The target is a DUF3060 domain-containing protein from the Telluria group of bacteria, and the binder is an 83-residue helical miniprotein.

Target sequence: MAKRLPARPFLLLMLVLGTAQGETRAEGVGPISVDAKTISVGGNGYHRSFPCNGRKLIVEGSDHVITTSGVCSDVEITGAKNQVDVAIAPQGTLDVAGTLHVVRWKSSGEPKQEISGIDNKVTRVR

Starting binder: DKEEARRRFEILFKRFLNEAKTEEEKNIFAYFSNFLGRPDRYPKIMEEIFKKISDLYEEKPDISFEEFLEILKKYKKLIEKEE

In silico complex, binder last:
Amino acid sequence: MAKRLPARPFLLLMLVLGTAQGETRAEGVGPISVDAKTISVGGNGYHRSFPCNGRKLIVEGSDHVITTSGVCSDVEITGAKNQVDVAIAPQGTLDVAGTLHVVRWKSSGEPKQEISGIDNKVTRVR
Amino acid sequence: DKEEARRRFEILFKRFLNEAKTEEEKNIFAYFSNFLGRPDRYPKIMEEIFKKISDLYEEKPDISFEEFLEILKKYKKLIEKEE
């Protein structure tokens, strides 16, 4: 009887779908992915630094504070209230959309810019 | 009048975005923030949301965070059904 509990395997499937394996820290939650081509930050509330090293930087979600070292090939920021400091490749792209972002960027050239949304503050720095 | 409805929605949205605390609340506001900056990429239902909020504001100017959030939740589900 105990070994034959099909209804209980249903509970195990529910646990597999749960987020107990995810990050639940007060300052940041959600997916972060870093591979050879891309740094991707989703979720909310991460305060992180990444060496871009020619990768694309993607920031989604809200309340992230992201700084980078090195040069990112491209930058895409969406969501709300993200603060990002970044260096962008001279032939790269900067795409900012959403609400209340603060983006400080620098480049040795003139990356393509697409800046849209509500009350975003996007500033080129030295 | 559509511009006024959108403007009212955006003012309330920004205010209540700053009140979002839980992961679920922040995810809902981030979801809609992705549309607000790109009107050429809106689901058409966004205009319905603007009108709904504007109409409610005229009836009750001190809409609560919970009332606003429940409307966003409802429309997020409607948008997801159309996908």

The site combines strand residues, including D95, A97 and S116, with glycine-rich loops that present N44, D63, K81, T99, I118 and D119. The binder meets it with helix 1, helix 2 and the loop that follows. All structures and binding effects described here come from computation rather than experiment. Every mutation is in the binder, and each mutant is compared with the baseline, the best design up to that point.

## Mutant 1: F13A/S33G/N34H

The binder bearing F13A/S33G/N34H is predicted to fall far short of the baseline. Originally, F13 grazes target T99, S33 rests against target G79 and hydrogen-bonds to T99, and N34 hydrogen-bonds to the G79 backbone. The mutant cannot be placed reliably on the target. Losing the serine hydroxyl and loosening helix 2 with glycine may both contribute, but the effects are not separable.

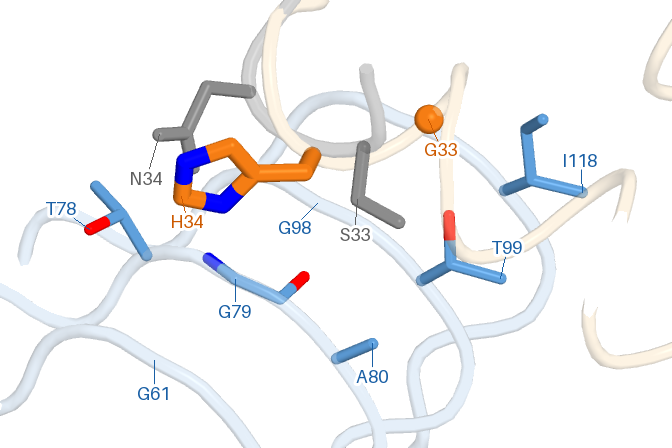
N34H and S33G near target G79, G98 and T99, with old side chains in gray, new ones in orange and target residues in blue. Each close-up shows one of several predicted models, with close polar atoms joined by dashes; some don't hold up in repeat predictions, and the text doesn't count them.

## Mutant 2: K26A

K26A produces weaker predicted binding. K26, in helix 2, forms a salt bridge with target D63, whereas alanine only brushes target N44, S62 and D63. Binder L17 gains contact with target L100, which apparently does not compensate for the lost charge pair.

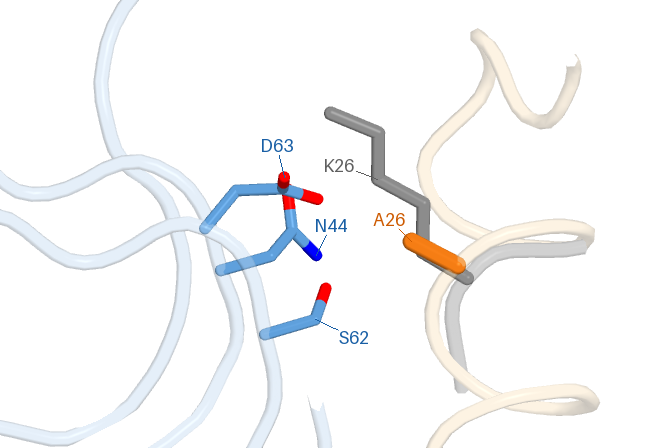
K26A beside target N44, S62 and D63.

## Mutant 3: E10M/R38V

With E10M/R38V, modelled binding deteriorates. E10, in helix 1, lies against target I118, while the loop residue R38 pairs with target D95 and covers A97. No dependable arrangement emerges for the mutant. Valine has neither the charge nor the reach of arginine, a plausible cause, although E10M may share responsibility.

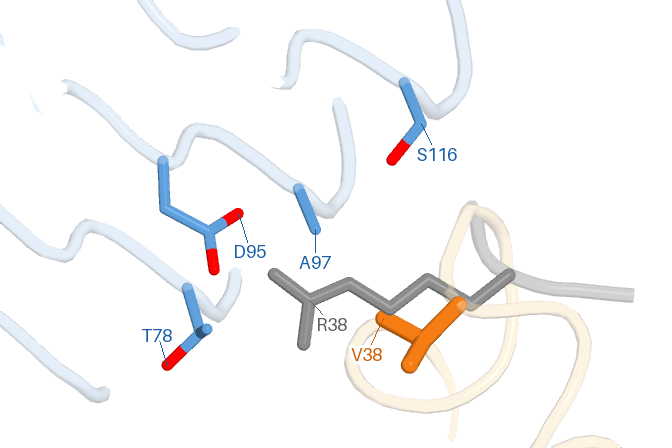
R38V near target D95 and A97, with the mutant laid onto the earlier design's pose.

## Mutant 4: E10W/F13H

In terms of predicted binding, E10W/F13H is a step backward. Tryptophan keeps the contact with target I118, but histidine loses the light touch of F13 on target T99. Binder R41 gains a salt bridge with target E76, while binder K14, L17 and K26 lose, respectively, packing against target D119, packing against T99 and the salt bridge to D63. The spread of these changes suggests that the binder shifts on the site.

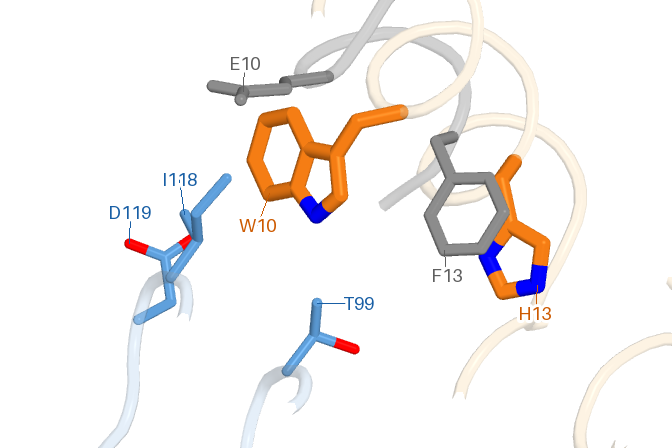
E10W and F13H near target T99, I118 and D119.

## Mutant 5: Y42H

The computed consequence of Y42H for complex formation is a gain. Neither tyrosine nor histidine at this loop position makes lasting contact with the target. Binder S33 newly sits against target G98, so the effect may be indirect, but the contacts do not establish a cause. Y42H joins the baseline.

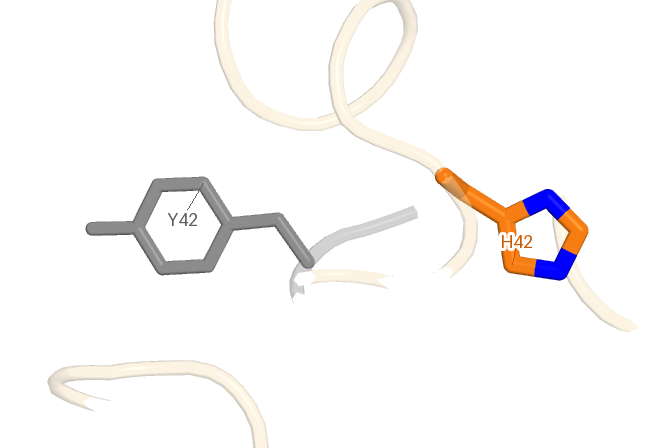
Y42H, with the old binder laid onto the new pose and no target residue close enough to draw.

## Mutant 6: N34T

When N34T is introduced, predicted binding improves. Threonine preserves the hydrogen bond from this helix 2 position to the backbone of target G79 and adds packing against T78. Binder R38 also gains a salt bridge with target E76. Threonine probably suits the spot because it offers a hydroxyl and a methyl group on one short side chain. N34T is carried forward.

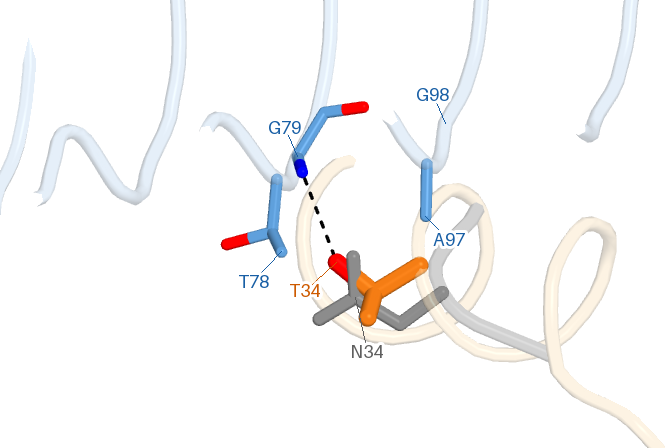
N34T beside target T78 and G79.

## Mutant 7: E10R/L17K/R38M

The binder bearing E10R/L17K/R38M underperforms the baseline by a wide margin in the prediction, and its placement is uncertain. In the baseline, E10 contacts target I118, L17 lies against target A80, K81 and T99, and R38 bridges target E76 and D95. Methionine cannot form those salt bridges, and lysine would bring a positive charge close to target K81. Either could be costly, but none of the mutations is isolated.

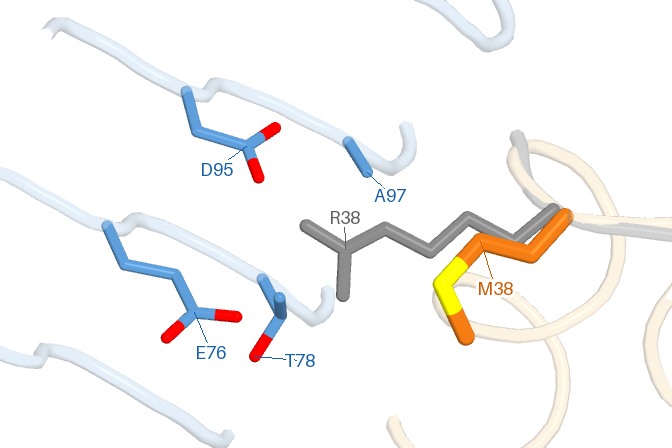
R38M near target E76, D95 and A97, with the mutant laid onto the earlier design's pose.

## Mutant 8: L17Y

L17Y produces much weaker predicted binding. Leucine, in helix 1, fits against target A80, K81 and T99, whereas the tyrosine mutant finds no reliable binding position. The space between these target loops probably cannot accept a large, rigid ring with a polar tip.

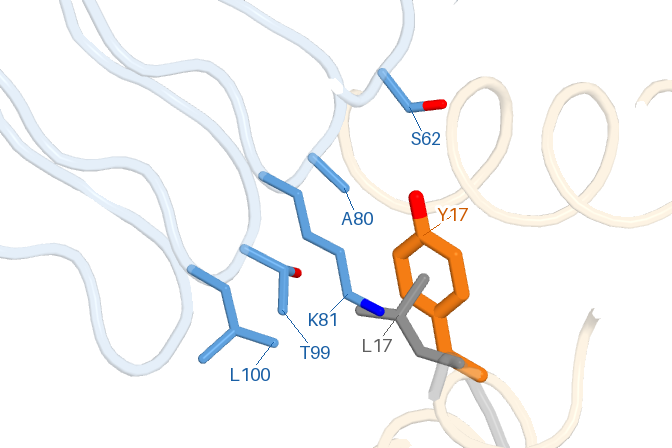
L17Y near target A80, K81, T99 and L100.

## Mutant 9: L17V

With L17V, modelled binding holds steady. The shorter valine only skims target A80, K81, T99 and L100. Meanwhile, binder F13 settles against target T99 and binder E23 hydrogen-bonds to target N44, which may offset the looser fit. Position 17 appears to tolerate shrinking better than enlargement. The baseline keeps leucine.

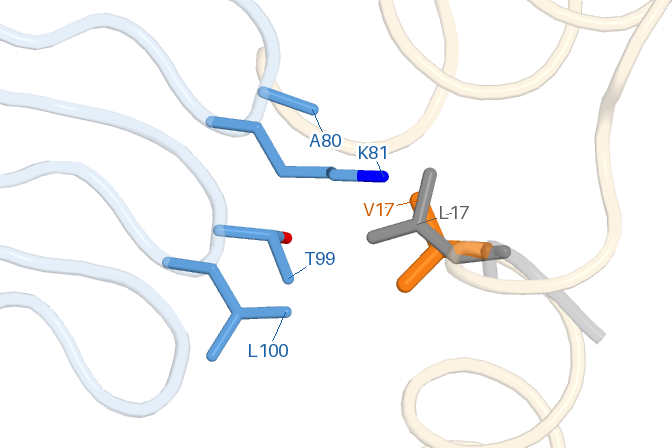
L17V facing target A80, K81, T99 and L100.

## Mutant 10: E23D/G37A

In terms of predicted binding, E23D/G37A is a large improvement. Both positions lie in helix 2. Alanine keeps the backbone hydrogen bond from G37 to target S116 and adds packing against A97 and S116. Aspartate trades the contact of E23 with target V29 for a faint approach to V29 and N44, and binder L36 eases away from target I118.

A methyl group that fills a small gap and favors the helix is an attractive explanation, although G37A is not tested alone. Both mutations enter the baseline.

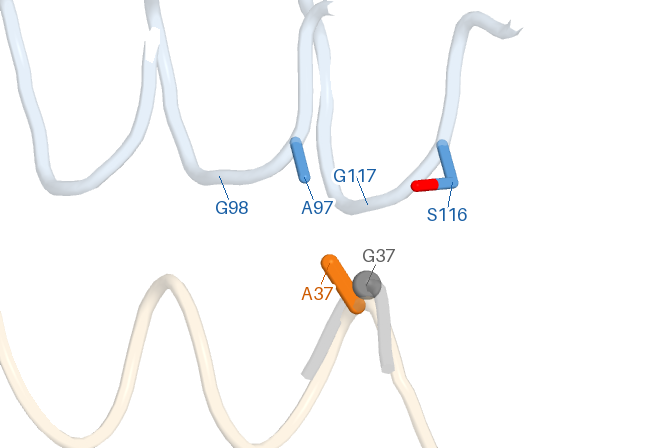
G37A beside target A97 and S116.

## Mutant 11: D1S/L17V/E82A

The computed consequence of D1S/L17V/E82A is a gain in binding. Binder positions 1 and 82, near the chain ends, stay clear of the target before and after mutation. Valine again loosens the contact with target A80, K81 and T99 while brushing L100. L17V alone made no difference on an earlier baseline, and the contacts do not explain this gain. All three mutations are retained.

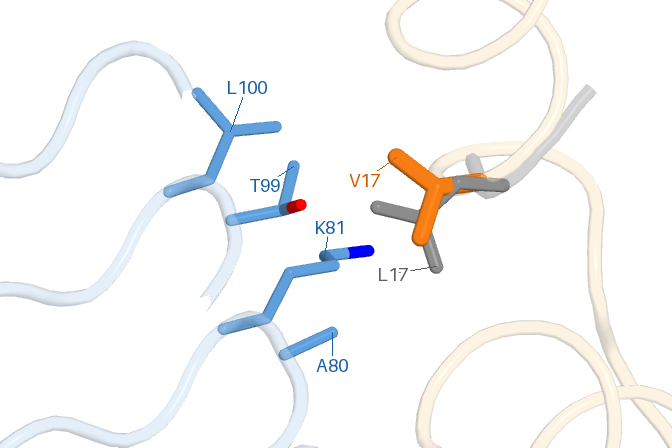
L17V near target A80, K81, T99 and L100.

## Mutant 12: Y31F/L36A/K81E

When Y31F/L36A/K81E is introduced, predicted binding worsens sharply. Binder positions 31, in helix 2, and 81, in helix 4, make no persistent target contact in either form. L36, in helix 2, lightly touches target I118, and alanine loses that contact. So small a change at the interface does not readily account for the drop.

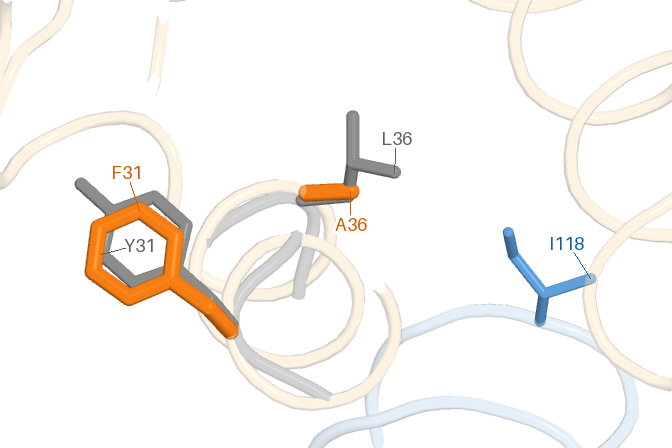
L36A and Y31F, shown with target I118.

## Mutant 13: K14R/S33Q/A37P

The binder bearing K14R/S33Q/A37P is predicted to perform far below the baseline, with no credible docked arrangement. In the baseline, K14 pairs with target D119 and lies along L100 and I118. S33 nestles against target G79 and G98 while hydrogen-bonding to T99, and A37 sits against target A97 and S116. Glutamine may crowd the glycines and proline may distort helix 2, while arginine keeps the charge but alters its geometry. Their individual effects are unresolved.

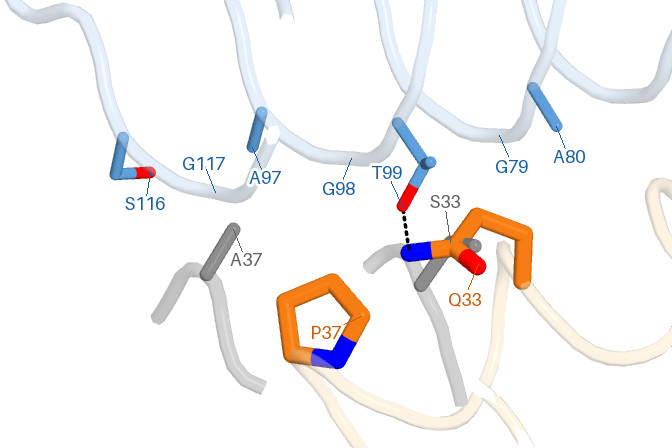
S33Q and A37P near target G79, G98, T99 and S116.

## Mutant 14: L36A

L36A alone produces much weaker predicted binding, enough that it could account for the result of mutant 12. The only target contact lost is the marginal one with I118. Leucine may therefore matter mainly by supporting the binder's own structure and holding helix 2 in position, although the contacts cannot confirm this.

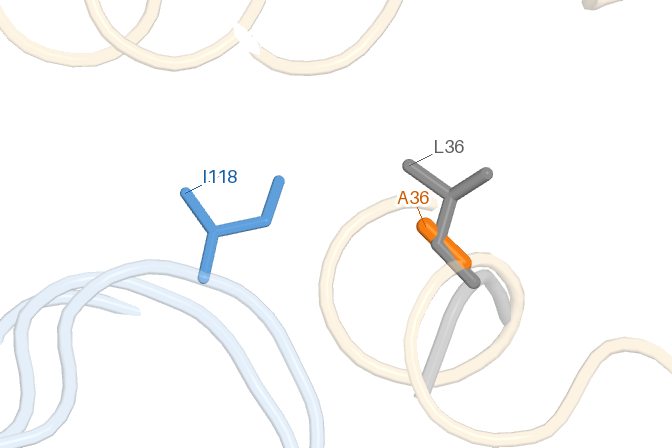
L36A beside target I118.

## Mutant 15: I49A

With I49A, modelled binding is essentially unchanged. This helix 3 position lies away from the interface, and neither isoleucine nor alanine engages the target, consistent with the neutral result. The baseline keeps isoleucine.

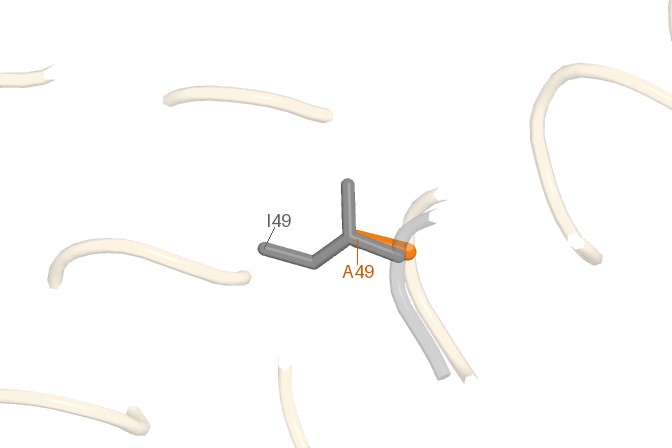
I49A, with no target residue close enough to draw.

## Mutant 16: K14Y

In terms of predicted binding, K14Y is a large step backward, and the mutant has no well-defined position on the target. Lysine, in helix 1, lays its hydrocarbon chain along target L100 and I118 and forms a salt bridge with D119. Tyrosine is uncharged and bulkier, so it probably sacrifices both the charge pair and the fit.

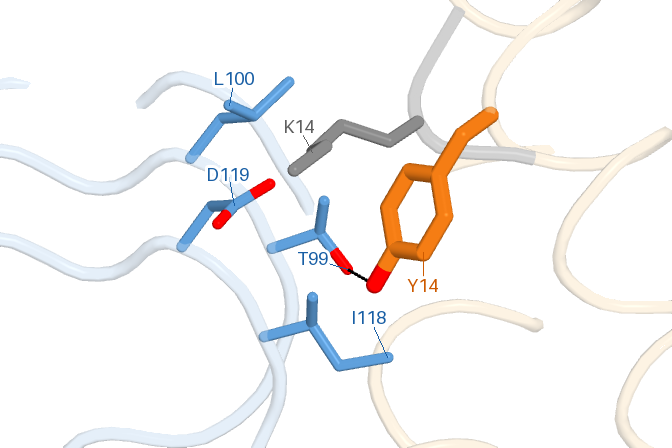
K14Y near target L100, I118 and D119.

## Mutant 17: N18F/N27M/L36M

The computed consequence of N18F/N27M/L36M is a loss in binding. Phenylalanine replaces the hydrogen bond from N18, in helix 1, to target K81 with packing against K81 and L100. M27, in helix 2, gives up the hydrogen bond to target N44 and only grazes it, while M36 touches target I118 as lightly as leucine does. Binder V17 also moves against target K81. The added nonpolar contact apparently fails to offset the other changes.

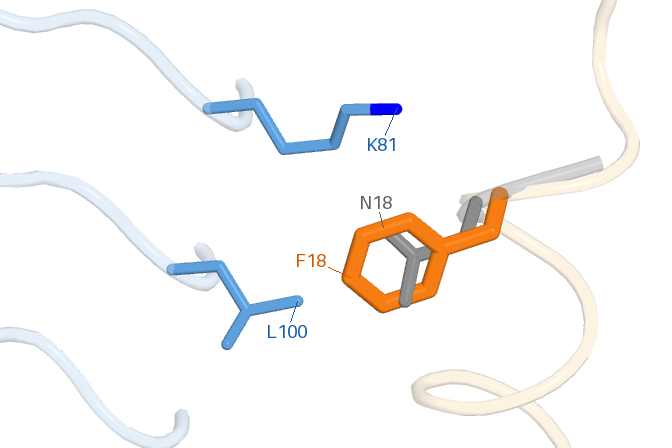
N18F beside target K81 and L100.

## Mutant 18: N18S

When N18S is introduced, predicted binding holds. Serine loses the hydrogen bond to target K81 and makes only glancing contact with K81 and L100. That bond therefore seems dispensable, and its loss alone is unlikely to explain mutant 17. The baseline keeps asparagine.

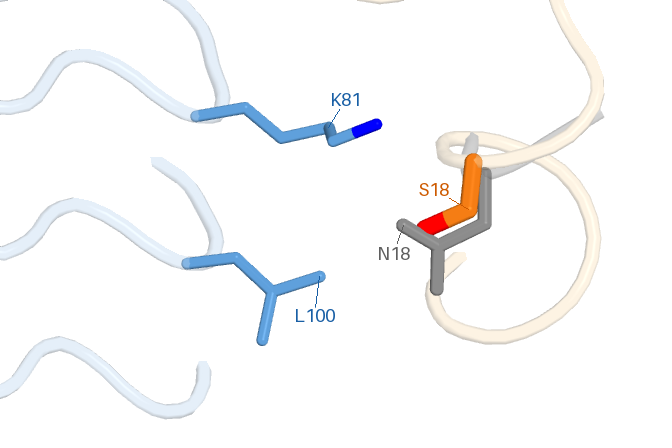
N18S near target K81 and L100.

## Mutant 19: N18R/A37Y

The binder bearing N18R/A37Y is predicted to be far inferior to the baseline. Arginine exchanges the hydrogen bond to target K81 for contact with L100, and binder V17 gains a backbone hydrogen bond to target K81. Tyrosine spreads over target G98, S116, G117 and I118, but loses the A97 contact and the backbone hydrogen bond to S116. The ring may hold helix 2 away from the strands, although an arginine near target K81 could also be unfavorable.

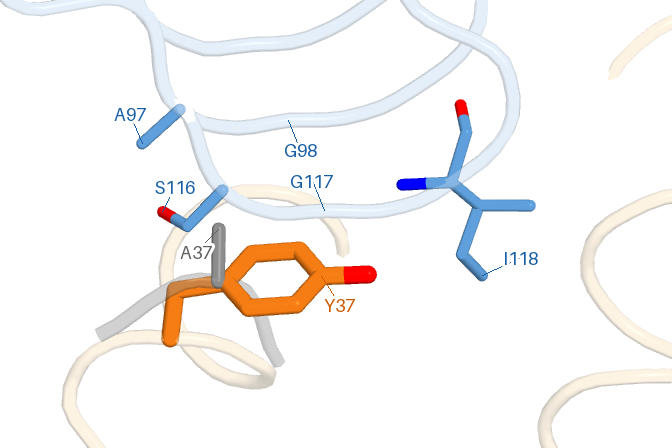
A37Y near target A97, G98, S116, G117 and I118.

## Overall best design and target preferences

The best design is mutant 11, which carries D1S/L17V/E23D/N34T/G37A/Y42H/E82A relative to the start. It is predicted to bind far better than the starting binder, and its interface is modelled with confidence.

Final binder: SKEEARRRFEILFKRFVNEAKTDEEKNIFAYFSTFLARPDRHPKIMEEIFKKISDLYEEKPDISFEEFLEILKKYKKLIEKAE

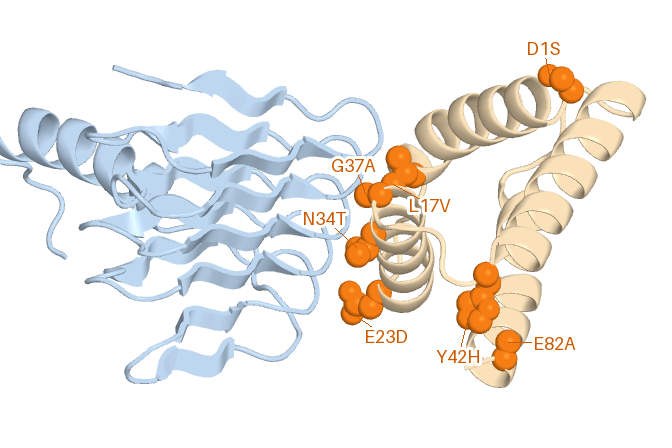
The whole final complex, with the target in pale blue, the binder in pale orange and side chains that differ from the start as orange spheres.

The predictions favor small side chains where helix 2 crosses the target's glycine-rich loops and adjoining strands. Binder A30 and S33 lie against target G79, with S33 also hydrogen-bonding to T99. Binder T34 combines packing against target T78 with a hydrogen bond to the G79 backbone, and A37 fits against target A97 and S116.

Around this center, the predictions favor long, positively charged side chains facing the target's acids: binder K14 with D119, K26 with D63, and R38 with E76 and D95. Single mutations support both lysines, whereas R38 is changed only in combination. Binder E10 and F13 cover target I118 and T99, and binder N27 hydrogen-bonds to target N44. Position 17 suits a modest aliphatic residue, position 18 accepts asparagine or serine, and leucine is favored at 36 despite its slight contact.

The changes to avoid, according to the predictions, are tyrosine at 14 or 17, alanine at 26 or 36 and, on the evidence of combined mutants only, loss of the charge at 38 or a bulky or helix-breaking residue at 33 or 37.